The target is a galectin from the butterfly family Nymphalidae. The site is a surface of β-strands and adjoining loops, and the binder is a 114-residue nanobody.

Target sequence: MDVNSSRENNEVYGTVLNGQASSAWPESHLQNEIMFRLPRPLNANDEIEISGRMIPNPERLFLNLMTGTNVPDYHNIACQVEASFSVQNIFLRCIENGNKYEEVLDQYPADLFPDSEFKFIIKVRVNGSQILDIDIGESYAGSLELKHNLRDITFLSLSNDITKVDELKFRFA

Starting nanobody: QVQLVESGGGLVQVGGSLRLSCVVSGSITDDYSIGWYRQAPGKRREMVADIHFTRKTLYAGSVKGRFTISRDNAKKTSYLQMNNVKPEDTGVYYCRLLYNGIYWGQGTQVTVSS

The two are predicted to dock like this:
């Protein structure tokens, strides 16, 4: 088990994959993951803010909120945001027991990721359902009704054309 | 029970305008997101516009600058103002509410004629 040695403004613990994702993942596109364990289960009105940098001309970026106890469960990803610069679109997904539930946002990633920088803000809303409201940069990017329980979300990762995470903040309500 | 009632669809000429409305019925508080999706024949349903309860808006790149979404919380209604319509805007437009679940309207046809 690899232990993430990096620390940000809030306590962050997780497993960092050394430059390449495991080939056992059914989504073969996840590479160069930077993984964080959430410091506690998410509750209503919690926020996660993560920002950092990409390579100069990125092709693809993933943000994942994943389930799993000791290691991430790639068949059960509560929230996946994919920015595809090559396809010029953004996808919002849930993966439940290997089944993808996908929304195509018809957004141009260049408008949301200026200067090879990323910033995601994920806000938890609970009102009988468990919902993630997602901002990218200064823009509202969409909302996802969770199929997984908030308490089962244990990992956050960035992957592919990420060079580093500059800041990871948890605002616990 | 929460229900969505769409109106305003129909035939519109290229370059014209059309306004869609979606009324939410039932007992809900204002902390919902509401938006519009569309589906053209042979294509998957795609997001067109969405408005968060904080009034932040989201638009598909293909409609940005031409379409405007708004909401009236007192009437529990979302409006989609469609200006300068194009043939590719043709499709069935669905209202979607995200509240304590996802609710869909039955859809309203918009047809853009040349």
């Amino acid at each position: 088990m690899d232990v993430n040695s990096s620390r940000e403004n809030n306590e962050v613990y997780g497993t960092v994959l050394n430059g390449q994702a495991s080939s056992a993942w059914p989504e073969s596109h996840l590479q160069n993951e930077i993984m964080f364990r959430l410091p506690r289960p998410l509750n209503a009105n919690d926020e996660i803010e993560i920002s950092g940098r990409m390579i100069p001309n990125p092709e693809r970026l993933f943000l994942n909120l994943m389930t799993g106890t000791n290691v991430p469960d790639y068949h059960n990803i509560a929230c996946q945001v994919e920015a595809s610069f090559s396809v010029q679109n953004i996808f919002l997904r849930c993966i439940e027991n290997g089944n993808k539930y996908e929304e195509v946002l018809d957004q141009y990633p260049a408008d949301l990721f200026p200067d090879s920088e990323f910033k995601f803000i994920i806000k938890v809303r609970v009102n009988g359902s468990q919902i993630l409201d997602i901002d990218i940069g200064e823009s509202y990017a969409g909302s996802l009704e969770l199929k997984h329980n908030l308490r089962d979300i244990t990992f956050l990762s960035l992957s592919n054309d990420i060079t580093k995470v500059d800041e990871l903040k948890f605002r616990f309500a | 029970q929460v229900q969505l009632v769409e109106s305003g669809g129909g035939l519109v000429q290229v370059g014209g305008s059309l306004r869609l409305s979606c009324v939410v019925s039932g007992s809900i508080t204002d902390d919902y997101s509401i938006g519009w999706y569309r589906q053209a024949p042979g294509k998957r349903r795609e997001m067109v516009a969405d408005i968060h309860f904080t009034r932040k808006t989201l638009y598909a790149g293909s409609v940005k600058g031409r379409f405007t979404i708004s909401r009236d919380n007192a009437k529990k209604t979302s409006y989609l103002q469609m200006n300068n319509v194009k043939p590719e805007d043709t499709g069935v437009y669905y209202c979607r509410l995200l509240y304590n679940g996802i609710y869909w309207g039955q859809g309203t046809q918009v047809t853009v004629s040349s």

All structures and binding outcomes described here are computed rather than measured. Residues are numbered sequentially along each chain, not by an antibody scheme.

In the starting model, the nanobody's framework lies against the target's acidic Glu102, Glu103 and Asp106. CDR2 covers target Tyr140 and Asp133, while CDR1 and CDR3 meet the target segment from Arg125 to Ser129. Each candidate is made from, and compared with, the parent sequence, meaning the best design so far.

The first candidate carries Arg55→Gly, and its computed binding is essentially unchanged. Neither residue makes a lasting contact from this CDR2 position. A salt bridge between binder Arg44 and target Glu102 disappears at no evident cost, and the starting design remains the parent sequence.

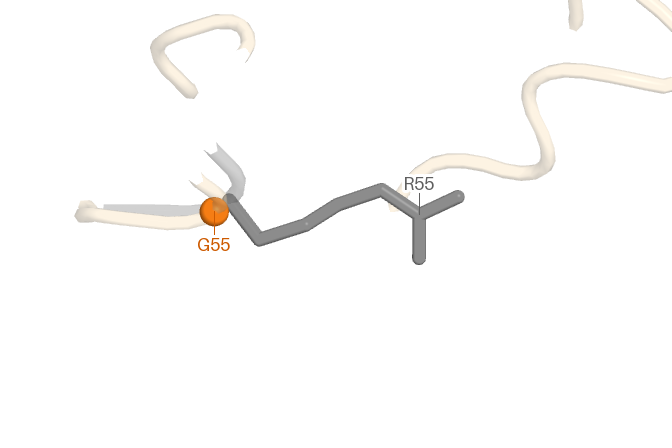
Arg55→Gly, with no target residue near enough to draw; close-ups show the old side chain in gray, the new one in orange and target residues in blue. Here and below, any dashes link polar atoms that lie close in one sampled model; the discussion ignores those that don't recur across predictions.

With Gly101→Glu in CDR3, predicted affinity is far lower. The glycine makes a backbone hydrogen bond to target Ser129, whereas the mutant cannot be placed reliably on the target. A side chain may crowd this close approach, and the mutation is dropped.

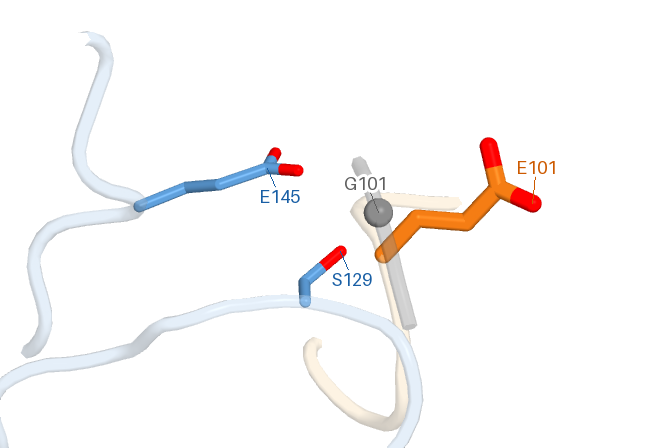
Gly101→Glu beside target Ser129 and Glu145.

The Phe53→Leu candidate is predicted to bind better. Both side chains rest against target Arg125, so this CDR2 contact seems not to need an aromatic ring. Binder Leu98 gains packing against target Glu145, while binder Ser33 loses its hydrogen bond to Arg125. These shifts do not clearly explain the gain, but Leu53 joins the parent sequence.

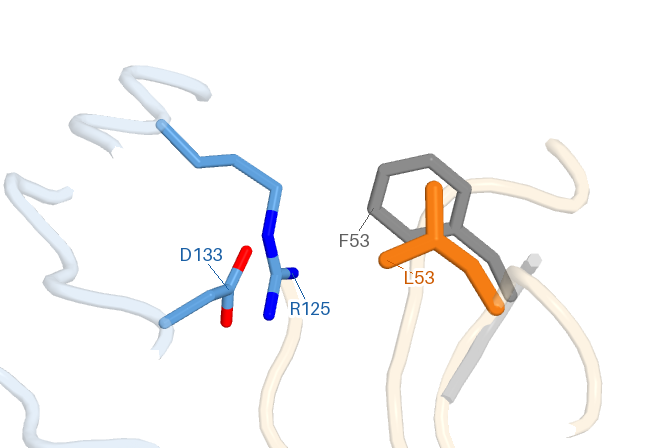
Phe53→Leu with target Arg125 and Asp133.

When Ser33→Ala and Asn100→Pro are made together, computed binding goes down sharply. In the parent sequence, Ser33 of CDR1 only grazes the target, while Asn100 of CDR3 lies against target Gly128 and makes a backbone hydrogen bond to Ser129. The candidate has no convincing bound arrangement and is discarded. Proline, which restricts the backbone and lacks an amide hydrogen, is a plausible cause, although its effect is not isolated.

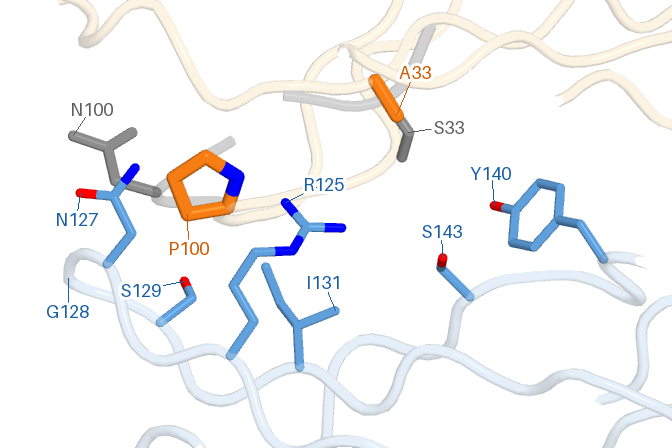
Ser33→Ala and Asn100→Pro laid onto the earlier pose, with target Arg125, Gly128, Ser129 and Tyr140.

His52→Leu gives a nanobody predicted to bind much more weakly. This CDR2 histidine hydrogen-bonds to target Asp133 and packs against both Asp133 and Tyr140; with leucine, the binding mode becomes uncertain. Leucine presumably leaves the carboxylate without its polar partner, and histidine is kept.

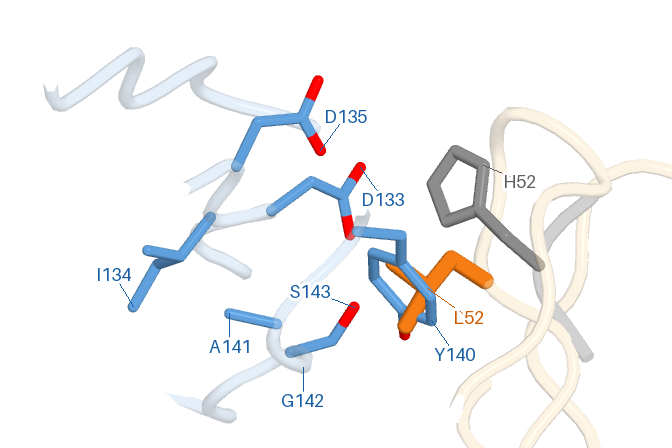
His52→Leu laid onto the earlier pose, near target Asp133, Asp135 and Tyr140.

For Gly101→Ser, predicted affinity is much lower. The backbone hydrogen bond to target Ser129 is lost, and the serine merely brushes that residue and target Glu145. Since a small neutral residue is penalized, as glutamate is, the position probably needs glycine's compactness or backbone freedom. Glycine stays.

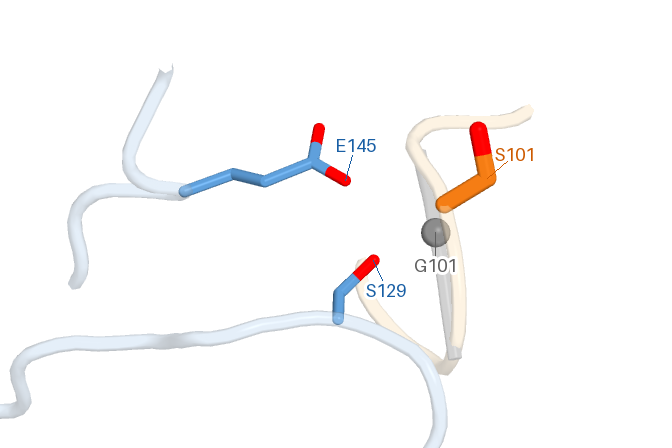
Gly101→Ser with target Ser129 and Glu145.

The candidate combining Tyr99→Phe and Asn100→Ala is predicted to bind far worse. The original CDR3 residues sit against the target loop, Tyr99 on Asn127 and Asn100 on Gly128. Removing both the hydroxyl and the amide leaves no dependable model of the complex. Either loss could be responsible, and neither mutation is retained.

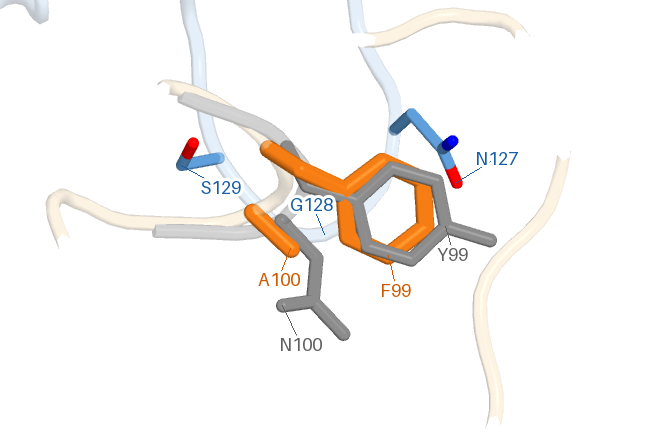
Tyr99→Phe and Asn100→Ala beside target Asn127, Gly128 and Ser129.

With His52→Met, computed binding goes down steeply. Methionine is flexible but cannot replace histidine's hydrogen bond to target Asp133, and the candidate finds no well-defined position. Together with the leucine result, this suggests that hydrophobic packing alone is insufficient here. The parent sequence is unchanged.

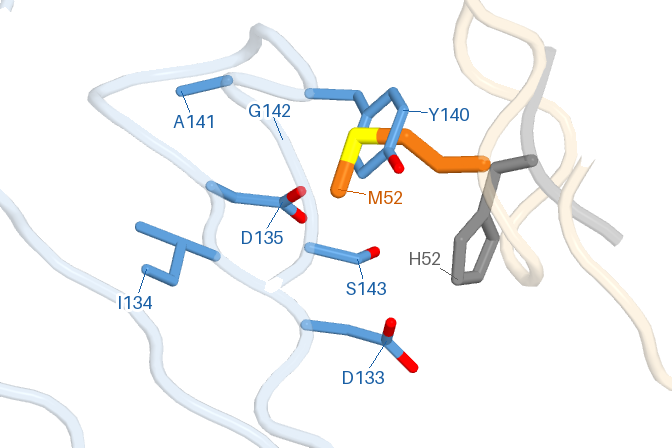
His52→Met laid onto the earlier pose, with target Asp133, Asp135 and Tyr140.

Pairing Asp31→Ser with Asn100→Lys makes predicted affinity far lower. Asp31 in CDR1 has a backbone hydrogen bond to target Arg125 and a further hydrogen bond to Asn127, and binder Asn100 meets the same target loop. The mutant's contacts cannot be assigned reliably, and it is set aside. A more positive binder surface near Arg125 may be unfavorable, but the two effects cannot be separated.

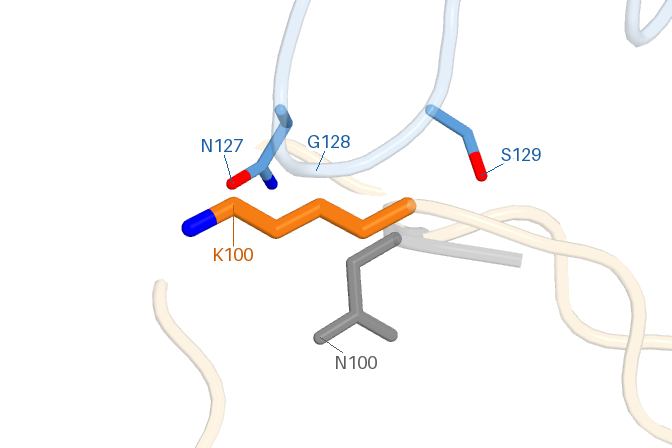
Asn100→Lys laid onto the earlier pose, beside target Asn127, Gly128 and Ser129.

Pairing Leu58→Ala with Asn100→Asp makes predicted affinity far higher. In CDR2, Ala58 still packs against target Tyr140 and Ala141 but gives up leucine's contact with Gln107. Asp100 preserves the contact with target Gly128 and the backbone hydrogen bond to Ser129. Binder Ser33 regains its bond to target Arg125, binder Arg44 moves its salt bridge from target Glu102 to Asp106, and binder Met47 gains a backbone hydrogen bond to Asp106, while framework packing on target Glu103 and Leu105 is lost. The smaller side chain may let the nanobody settle differently, or the added charge may help. Neither can be credited alone, and both enter the parent sequence.

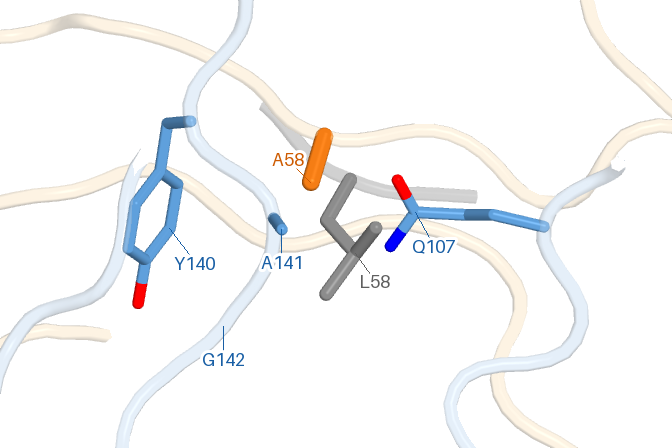
Leu58→Ala with target Gln107, Tyr140, Ala141 and Gly142.

The Tyr99→Asn candidate is predicted to bind much more weakly. Tyrosine lies against target Asn127, and the short, polar asparagine probably cannot supply the same packing surface. No trustworthy complex emerges, and tyrosine is kept.

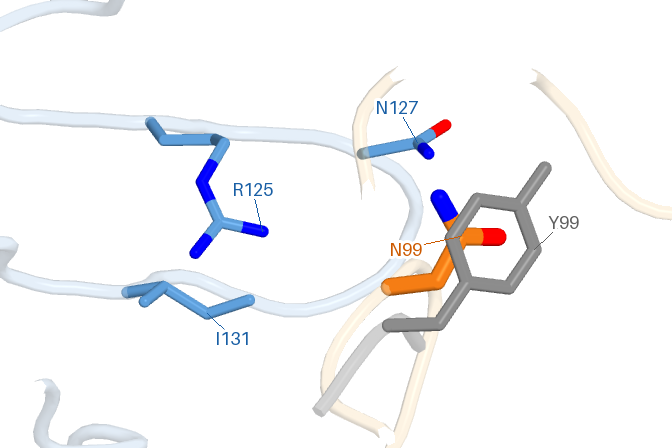
Tyr99→Asn near target Arg125, Asn127 and Ile131.

After Ser33→Trp and Asp50→Glu, computed binding goes down by a wide margin. Ser33 hydrogen-bonds to target Arg125, and Asp50 in CDR2 both hydrogen-bonds to and packs against target Tyr140. Enlarging the two side chains may overfill this region, though the placement is too uncertain to show it. The pair is not carried forward.

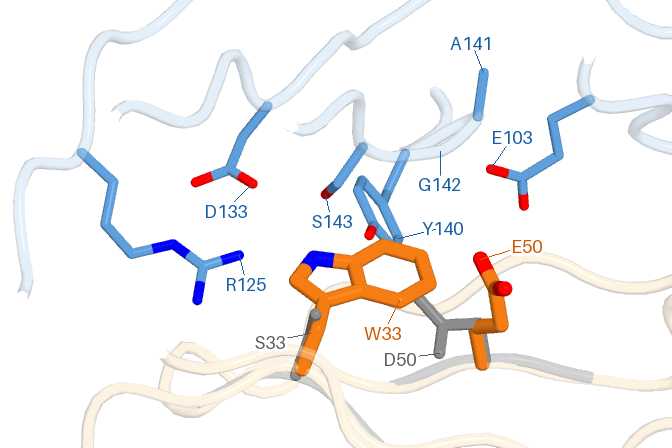
Ser33→Trp and Asp50→Glu laid onto the earlier pose, with target Glu103, Arg125, Asp133 and Tyr140.

A candidate with Arg96→Met and Gly101→Arg is predicted to bind far worse. Methionine cannot form the salt bridge that Arg96 makes with target Glu103, and no clear binding mode remains. Gly101 touches the target only lightly in this parent sequence, but its earlier sensitivity means that either CDR3 mutation could account for the loss. Both are rejected.

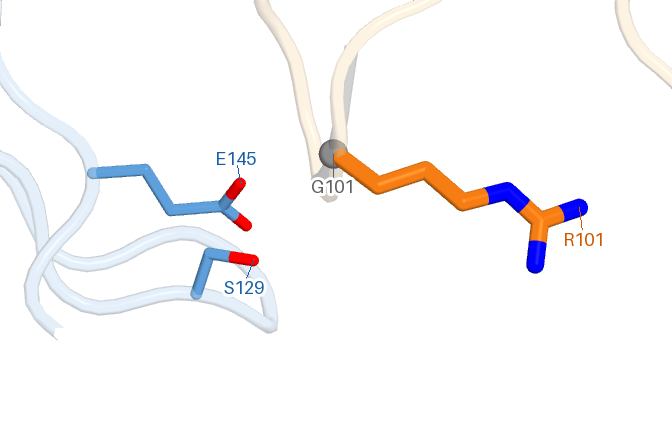
Gly101→Arg laid onto the earlier pose, beside target Ser129 and Glu145.

With Tyr99→Leu, predicted affinity is much lower. The packing of tyrosine against target Asn127 gives way to a poorly defined complex. As neither a polar nor an aliphatic replacement serves, the ring, its hydroxyl or both probably matter, and Tyr99 remains.

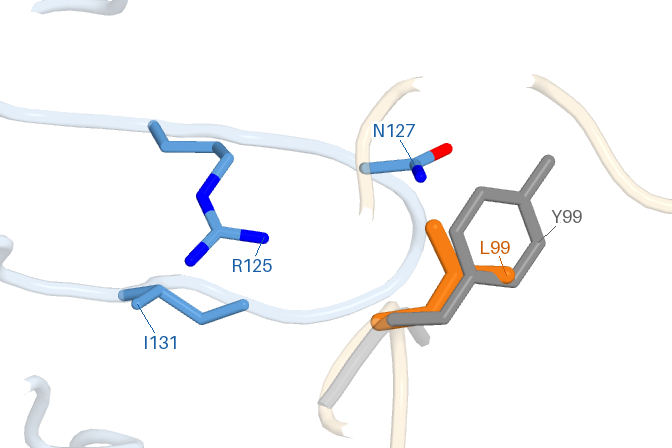
Tyr99→Leu laid onto the earlier pose, near target Arg125, Asn127 and Ile131.

A candidate with Asp31→Asn and Ile102→Thr is predicted to bind more tightly. Where binder Ile102 only skims target Glu145, threonine makes both a backbone and a side-chain hydrogen bond to it. Asn31, by contrast, loses the aspartate's bonds to target Arg125 and Asn127. In the framework, Arg44 returns from target Asp106 to Glu102, Met47 trades its Asp106 contacts for a backbone-to-backbone hydrogen bond with target Val104, and Glu46 packs against that valine. A hydroxyl facing a carboxylate is an attractive explanation, but the mutations are not tested apart. Both pass into the parent sequence.

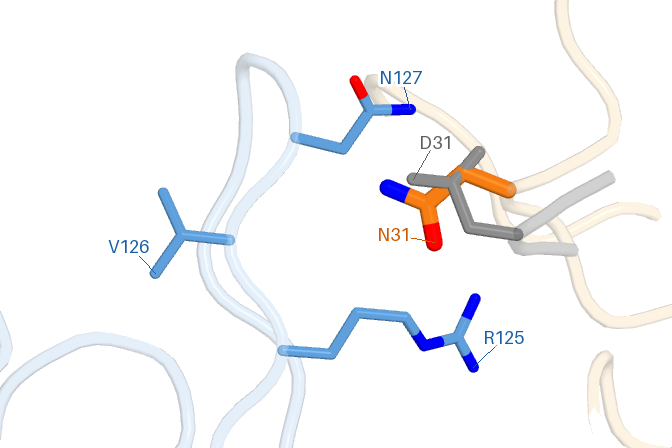
Asp31→Asn with target Arg125, Val126 and Asn127.

Asp50→Tyr sends computed binding sharply down. The tyrosine packs against target Tyr140 and Gly142, but hydrogen-bonds to Glu103 instead of Tyr140. The framework loses its contacts with target Val104, as well as the backbone hydrogen bond between binder Ser62 and target Tyr108. The bulky ring probably displaces the neighboring interface, and aspartate is retained.

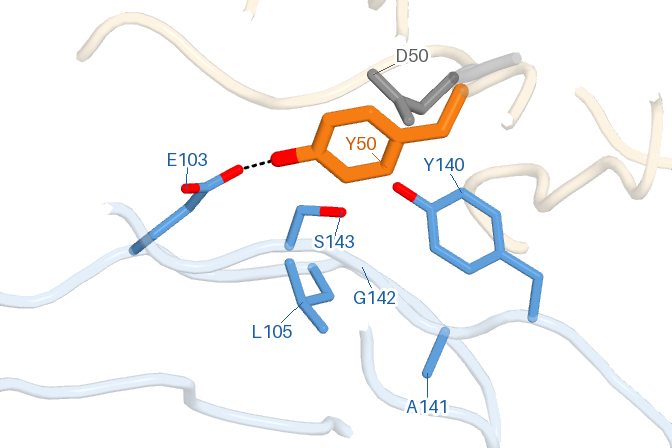
Asp50→Tyr among target Glu103, Leu105, Tyr140 and Gly142.

With Asn31→Tyr and Leu98→Ile, the nanobody is predicted to bind much more weakly. Tyr31 loses even the light contact that asparagine makes. Ile98 still packs against target Ile131 and Ser143 but lacks leucine's backbone hydrogen bond to Arg125. A β-branched side chain may disturb the CDR3 backbone, although position 31 could also contribute. Neither mutation is adopted.

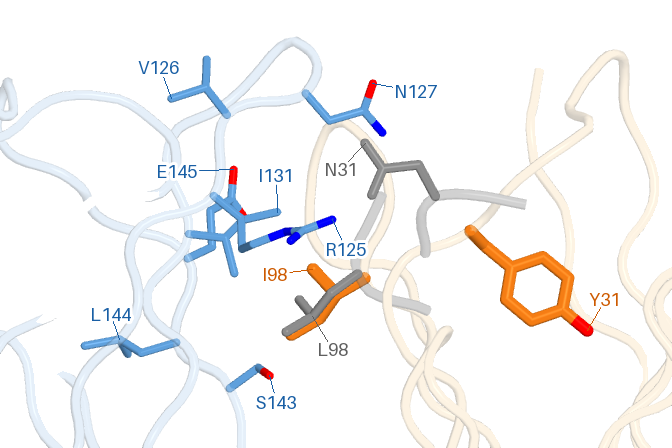
Asn31→Tyr and Leu98→Ile with target Arg125, Asn127, Ile131 and Ser143.

The best design carries Asp31→Asn, Phe53→Leu, Leu58→Ala, Asn100→Asp and Ile102→Thr. It is predicted to bind far better than the starting nanobody, and its interface is modelled with confidence.

Final sequence: QVQLVESGGGLVQVGGSLRLSCVVSGSITDNYSIGWYRQAPGKRREMVADIHLTRKTAYAGSVKGRFTISRDNAKKTSYLQMNNVKPEDTGVYYCRLLYDGTYWGQGTQVTVSS

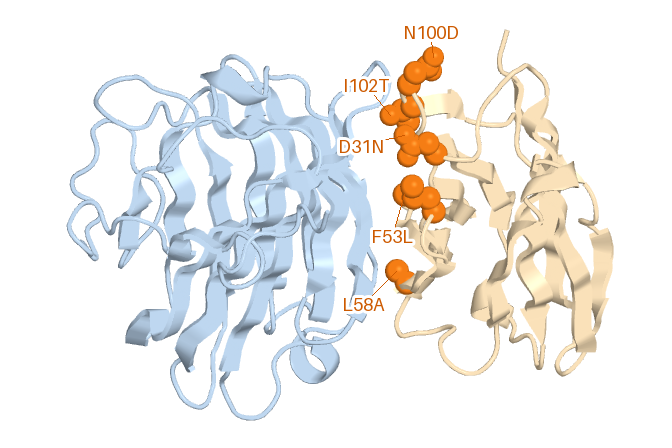
The final complex, with the target in pale blue, the binder in pale orange and side chains that differ from the start as orange spheres.

The predictions favor a binder that meets this target with closely fitted polar groups. In CDR2, that means histidine at 52 against target Asp133 and Tyr140, and a short aspartate at 50 bonded to Tyr140. In CDR3, it means tyrosine at 99 against target Asn127 and glycine at 101 beside Ser129. Leucine is preferred to phenylalanine at 53, against target Arg125. On the weaker evidence of paired mutations, the predictions also favor small residues at binder positions 33 and 58, aspartate at 100, leucine at 98, arginine at 96 opposite target Glu103, and threonine at 102 opposite target Glu145. Framework contacts along the target's Glu102 to Tyr108 stretch complete the interface, though these framework positions are never mutated. The changes to avoid, by these predictions, are any side chain at binder position 101, an aliphatic residue at 52, a smaller non-aromatic residue at 99 and added bulk at 50.